Student: The target is the bacterial iron transporter FeoA: MVNLTEIKEHKSCRIVEIRGGKELIRKLDSLGVRPGVKITKISSHFLKGPVTIHAGCTELALGHGMAKQIIVEG

The starting nanobody is: QLQLVESGGGLVQAGGSMRLSCAASGSISGYEMGWHRQAPGKQRELVAAIQGGSTTYDDSVKGRFTISRDNTKNTVYLQMNSLKVEDTAVYYCARSQLDGGIYIRYWGQGTQVTVSS

Structure prediction before any mutation:
């Protein structure tokens, strides 16, 4: 298992766990980002920049620290 | 989850006009709404955006296209006049917002516009 910053651009994967406080988990859940959901990484910045993903028809740009809290399979 | 549904696309002759509609399943008031397009083999690019009373247009469509909104119907429009073959693309509606440090954009499924010579 790896976090969202560790996968390649354009890779699709499933969320296993979100390792943050309750407020982060609630916020991401309200946006459709939760364990079991498939997401696709659209872009990331090599030097700890934001990470952009698609979850269905929703596009999110997440800060690097937030992206590190999202654990995915493979 | 907010849903955006585009309609009004189709086939039109060059020089003609067409109006696209985007119906939102929730409020659009206070948000930036936009139309983007993606031609075959190209990246999706902004065509027009509206937020509050301010509008922005790509240079290639200025004077020909008009974005507008009806907040009471949660609907955004794109009036396209003097259409050119180069305007052929799938047109997507989008709502954009910043929420708690997360940039969020909701996309519609798109509607095809084909301009024939």
């Amino acid at each position: 298992m790896v976090n969202l910053t560790e996968i390649k651009e354009h890779k699709s994967c499933r969320i296993v766990e979100i390792r943050g406080g309750k407020e982060l988990i609630r916020k991401l859940d309200s946006l459709g980002v939760r364990p079991g959901v498939k997401i696709t990484k659209i872009s990331s910045h090599f030097l700890k920049g934001p990470v952009t993903i698609h979850a269905g028809c929703t596009e999110l740009a997440l800060g690097h620290g937030m992206a590190k809290q999202i654990i995915v399979e493979g | 989850q907010l849903q955006l549904v585009e309609s009004g696309g189709g086939l039109v002759q060059a020089g003609g006009s067409m109006r696209l509609s985007c119906a939102a399943s929730g409020s659009i008031s206070g948000y930036e709404m936009g139309w983007h397009r993606q031609a075959p083999g190209k990246q999706r690019e902004l065509v027009a955006a509206i937020q509050g009373g301010s509008t922005t247009y790509d240079d290639s469509v200025k004077g020909r296209f008009t974005i507008s909104r009806d907040n009471t119907k949660n609907t955004v429009y794109l009036q396209m006049n003097s259409l050119k073959v180069e305007d052929t693309a799938v047109y997507y509606c989008a709502r954009s917002q910043l929420d708690g440090g997360i940039y969020i954009r909701y996309w519609g499924q798109g509607t095809q516009v084909t301009v024939s010579s």

Tutor: Every structure and every effect on binding here is a computed prediction, not a measurement.

Student: The first trial is R105D. The binder's Arg105, in CDR3, makes a backbone hydrogen bond with the target's Glu59. What happens?

Tutor: A large predicted loss, with no reliable placement of the binder. Aspartate probably brings a negative charge too near the acidic Glu59. The starting design remains the current lead.

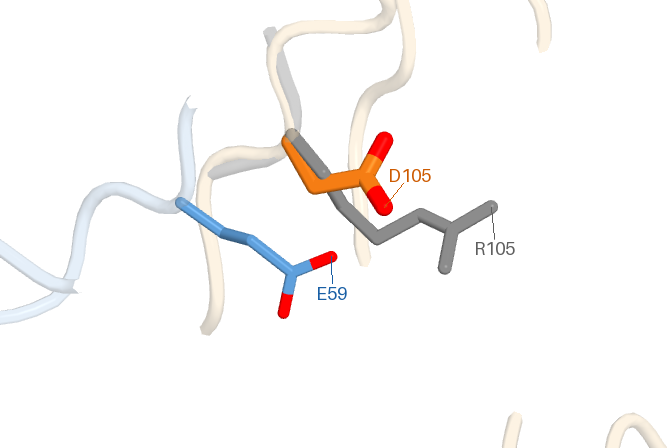
R105D is overlaid on the earlier pose beside target Glu59, with the old side chain gray, the new one orange and target residues blue. The close-ups each come from a single predicted structure, whose polar contacts are dashed; some don't hold up in repeat predictions, and the text doesn't count them.

Student: What about M33P+L98I+Y103F? The binder's Met33 in CDR1 and Leu98 in CDR3 make no consistent contact, while its Tyr103 rests on target Ala61 and shares a backbone hydrogen bond with it.

Tutor: The calculation favors this, and all three mutations enter the current lead. Phe103 keeps both interactions, and Pro33 and Ile98 gain none. The contacts don't explain the gain, and no single mutation can take credit.

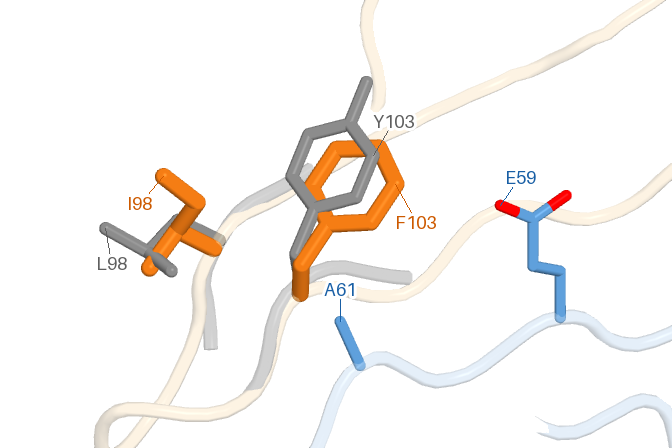
Y103F and L98I appear with target Glu59 and Ala61.

Student: Next is F103L+R105N+Y106I. In the current lead, Phe103 lies on target Ala61, Arg105 now also packs and forms a salt bridge with target Glu59, and Tyr106 leans on target Thr58.

Tutor: That is a predicted loss. Leu103 and Ile106 keep their partners. Asn105 holds the backbone bond but trades packing and the salt bridge for a hydrogen bond, and the binder's Trp107 loses its hydrogen bond to Glu59. The missing charge pairing may contribute, as may the smaller side chains.

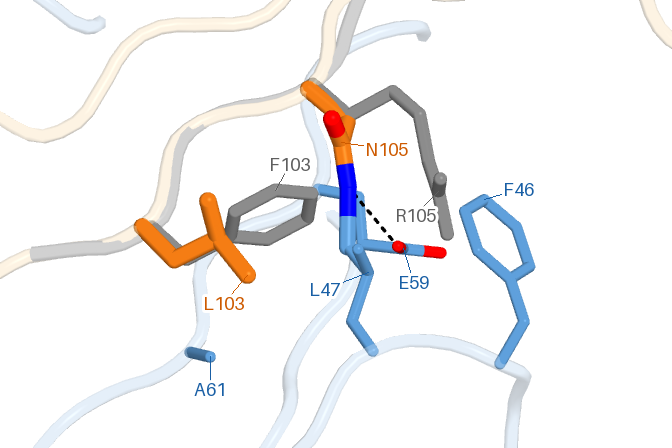
R105N and F103L are shown with target Phe46, Leu47, Glu59 and Ala61.

Student: How does G101V fare? The binder's Gly101, in CDR3, only grazes target Ala61.

Tutor: It is disfavored. Val101 brushes the target's Ala61 and Met66, while the binder's Ile102 loses contact with target Leu60. Glycine may permit a loop shape that seats its neighbor better.

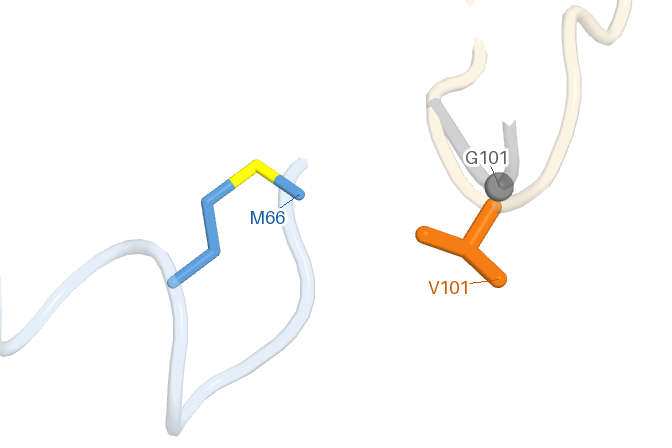
G101V is drawn beside target Met66.

Student: And Y31D? The binder's Tyr31, in CDR1, lightly touches the target's Leu31.

Tutor: The result is a predicted loss. Asp31 has no lasting contact with the target. A carboxylate is probably a poorer neighbor for leucine than an aromatic ring is.

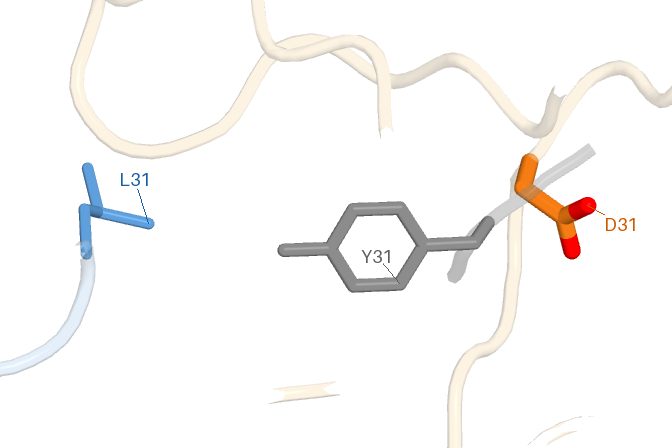
Y31D is shown with target Leu31.

Student: Consider G100N+G101F+I102L. These CDR3 glycines skim the target's Met66 and Ala61 respectively, and Ile102 nestles against the target's Leu60, Leu62 and Met66.

Tutor: The calculation strongly disfavors it and finds no convincing bound arrangement. Replacing both glycines could distort the loop, and leucine could fit differently, but these effects can't be separated.

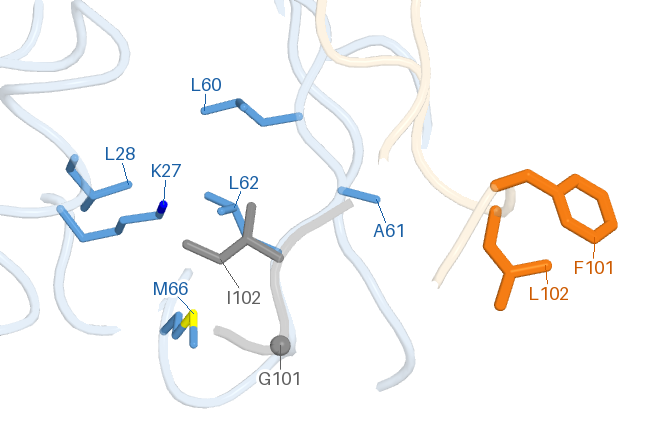
I102L and G101F are overlaid on the earlier pose, near target Leu60, Ala61, Leu62 and Met66.

Student: What does I104A do? The binder's Ile104, in CDR3, sits against the target's Leu31 and Leu60.

Tutor: It brings a large predicted loss. Ala104 reaches only Leu31. The binder's Ile102 also slips off Leu60, and its Arg105 stops packing against target Glu59. Alanine seems too small to fill this hydrophobic spot and brace the nearby residues.

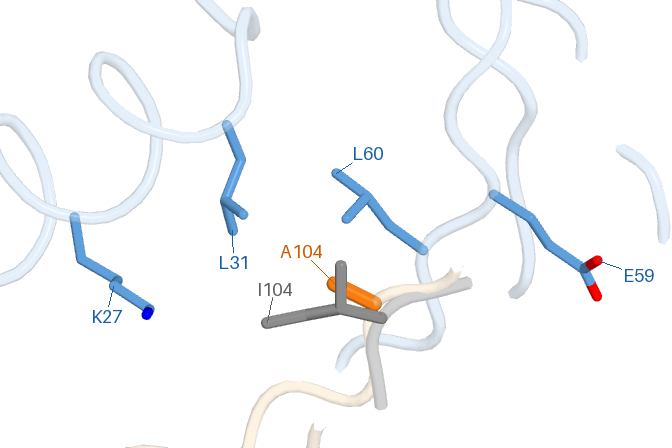
I104A appears among target Lys27, Leu31, Glu59 and Leu60.

Student: And I102V, at the binder isoleucine that meets the target's Leu60, Leu62 and Met66?

Tutor: Disfavored. Val102 keeps Leu62 and Met66 and picks up target Lys27, but misses Leu60, and the binder's Arg105 again loses its packing on target Glu59. Isoleucine's extra carbon probably helps span the patch.

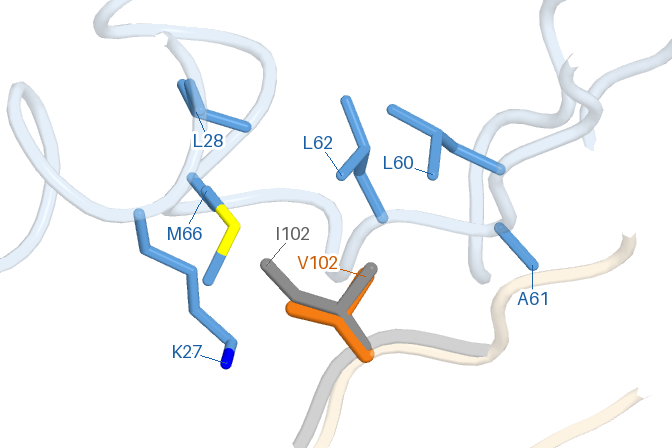
I102V is shown with target Lys27, Leu60, Leu62 and Met66.

Student: What about F103L alone? The binder's Phe103 has packing and a backbone hydrogen bond with target Ala61.

Tutor: A predicted loss, although Leu103 retains both interactions, so the contacts offer no explanation. A flat aromatic ring may suit this surface better. This mutation could account for some of the loss with F103L+R105N+Y106I.

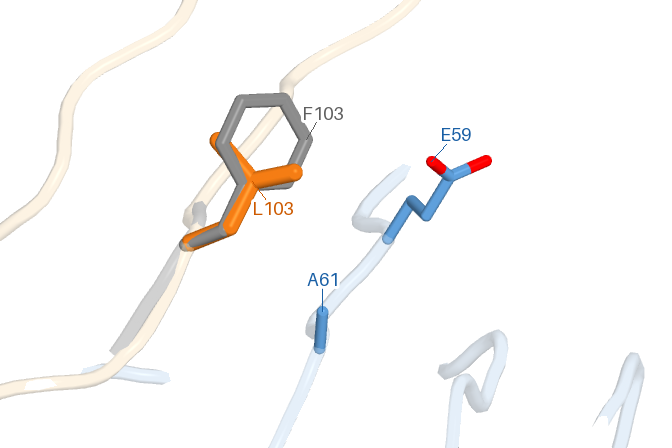
F103L is drawn with target Glu59 and Ala61.

Student: Then comes I104F, replacing the binder isoleucine that touches the target's Leu31 and Leu60.

Tutor: It is strongly disfavored, and the binder has no dependable pose. The ring may be too bulky or the wrong shape. Together with the alanine result, this suggests a site closely fitted to isoleucine.

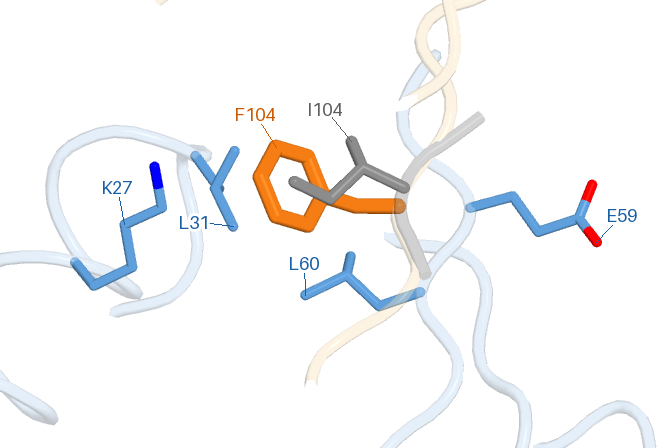
I104F appears with target Lys27, Leu31, Glu59 and Leu60.

Student: How about Q51L? The binder's Gln51, in CDR2, has no regular partner on the target.

Tutor: The prediction is essentially unchanged, so the current lead keeps glutamine. Leu51 finds no partner either, which probably explains the indifference.

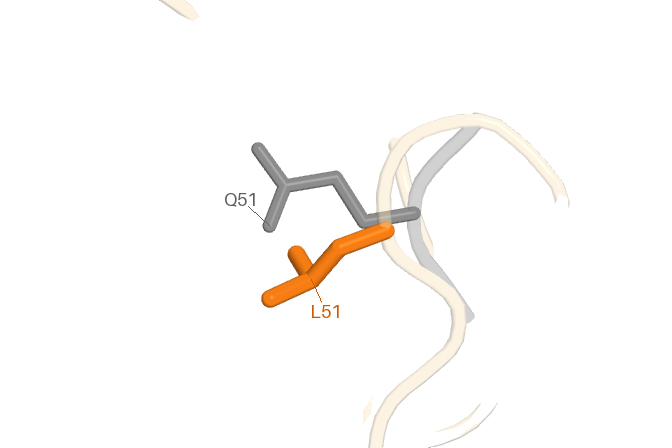
Q51L is shown with no target residue near enough to draw.

Student: What happens with R105E? The binder's Arg105 engages target Glu59 through a backbone hydrogen bond, packing and a salt bridge.

Tutor: A large predicted loss follows, leaving the binder's position uncertain. Both acidic replacements fare very poorly, while the variant carrying neutral asparagine keeps its pose. That pattern suggests repulsion from Glu59.

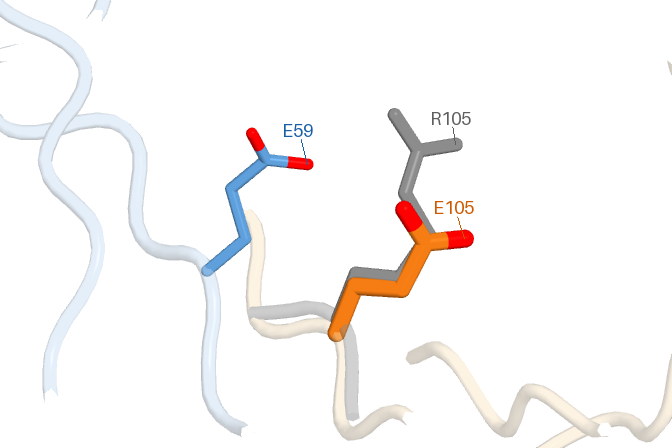
R105E is drawn beside target Glu59.

Student: Next is Y31E+D99Y+I102W. On the binder, Tyr31 brushes target Leu31, Asp99 in CDR3 packs and forms a salt bridge with target Lys27, and Ile102 contacts target Leu60, Leu62 and Met66.

Tutor: The calculation heavily disfavors the combination, and no trustworthy pose emerges. Tyrosine cannot make the salt bridge, tryptophan may crowd the patch, and an acid at binder position 31 is already suspect. Any of these could contribute.

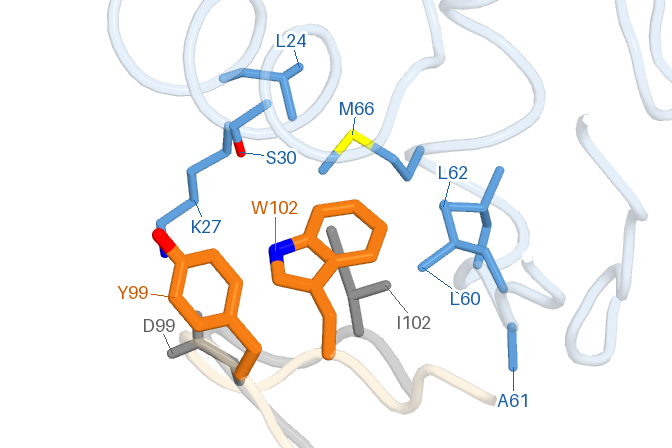
I102W and D99Y appear with target Lys27, Leu60, Leu62 and Met66.

Student: And G100P+F103Y+I104V? The binder's Gly100 just reaches target Met66, its Phe103 pairs with target Ala61, and its Ile104 presses on target Leu31 and Leu60.

Tutor: This gives a large predicted loss, with no pose firm enough to read contacts from. Proline may constrain the loop and valine may underfill its site, but the trial doesn't isolate either, or the return to tyrosine.

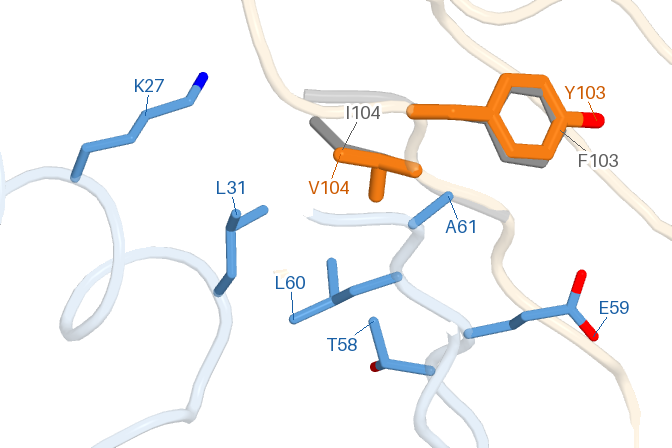
I104V and F103Y are shown with target Leu31, Glu59, Leu60 and Ala61.

Student: What about Y106H? The binder's Tyr106, at the end of CDR3, rests against target Thr58.

Tutor: A predicted gain, and it joins the current lead. His106 keeps the packing and adds a hydrogen bond to Thr58. The smaller ring probably places a nitrogen where it can pair with this polar residue.

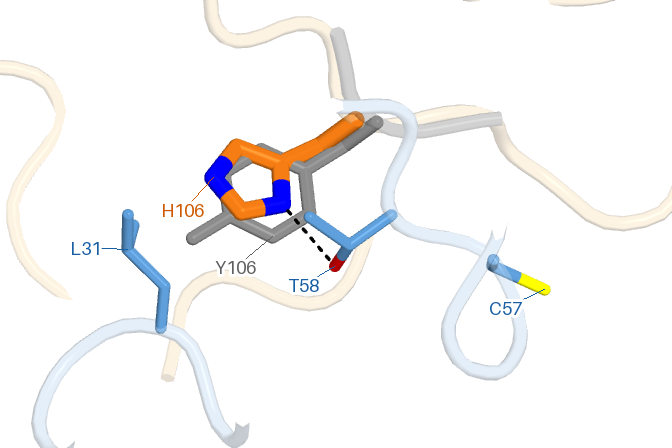
Y106H is drawn with target Leu31, Cys57 and Thr58.

Student: And H106L, where the binder's His106 both packs against and hydrogen-bonds to target Thr58?

Tutor: The calculation disfavors it, so histidine stays. Leu106 still touches Thr58, but its side chain cannot hydrogen-bond, which supports the idea that the polar contact matters.

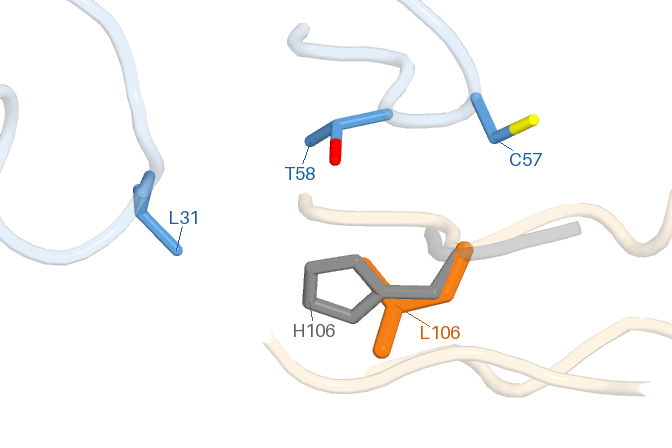
H106L appears with target Leu31, Cys57 and Thr58.

Student: Which design comes out best overall?

Tutor: The one carrying M33P+L98I+Y103F+Y106H. It shows a large predicted gain over the start, with moderate confidence in the modelled interface.

Its sequence is: QLQLVESGGGLVQAGGSMRLSCAASGSISGYEPGWHRQAPGKQRELVAAIQGGSTTYDDSVKGRFTISRDNTKNTVYLQMNSLKVEDTAVYYCARSQIDGGIFIRHWGQGTQVTVSS

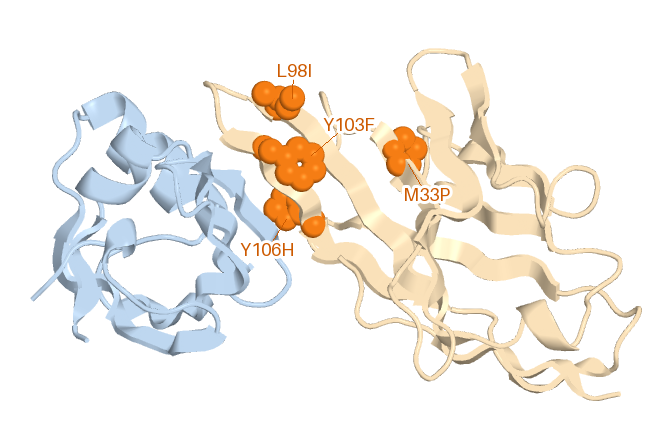
The whole final complex shows the target in pale blue and the binder in pale orange, with side chains that differ from the start as orange spheres.

Student: So what does this target want from a binder?

Tutor: The predictions favor a CDR3 that runs along the target's strand. Binder residues 103, 105 and framework Trp107 make backbone hydrogen bonds to the target's Ala61, Glu59 and Cys57 respectively. Isoleucines at binder positions 102 and 104 cover the hydrophobic patch formed by the target's Leu31, Leu60, Leu62 and Met66.

Around that core, the favored binder has an aromatic ring at 103 and a histidine at 106 to hydrogen-bond with target Thr58. It keeps Arg105 beside target Glu59, although their salt bridge is absent from the final model. Its Asp99 pairs with target Lys27, but no trial tests that alone.

The predictions disfavor acids at binder positions 105 and 31, shrinking either isoleucine, enlarging Ile104, and leucine at 103 or 106. They also favor keeping the binder's Gly101, and possibly Gly100, which changes only alongside other mutations.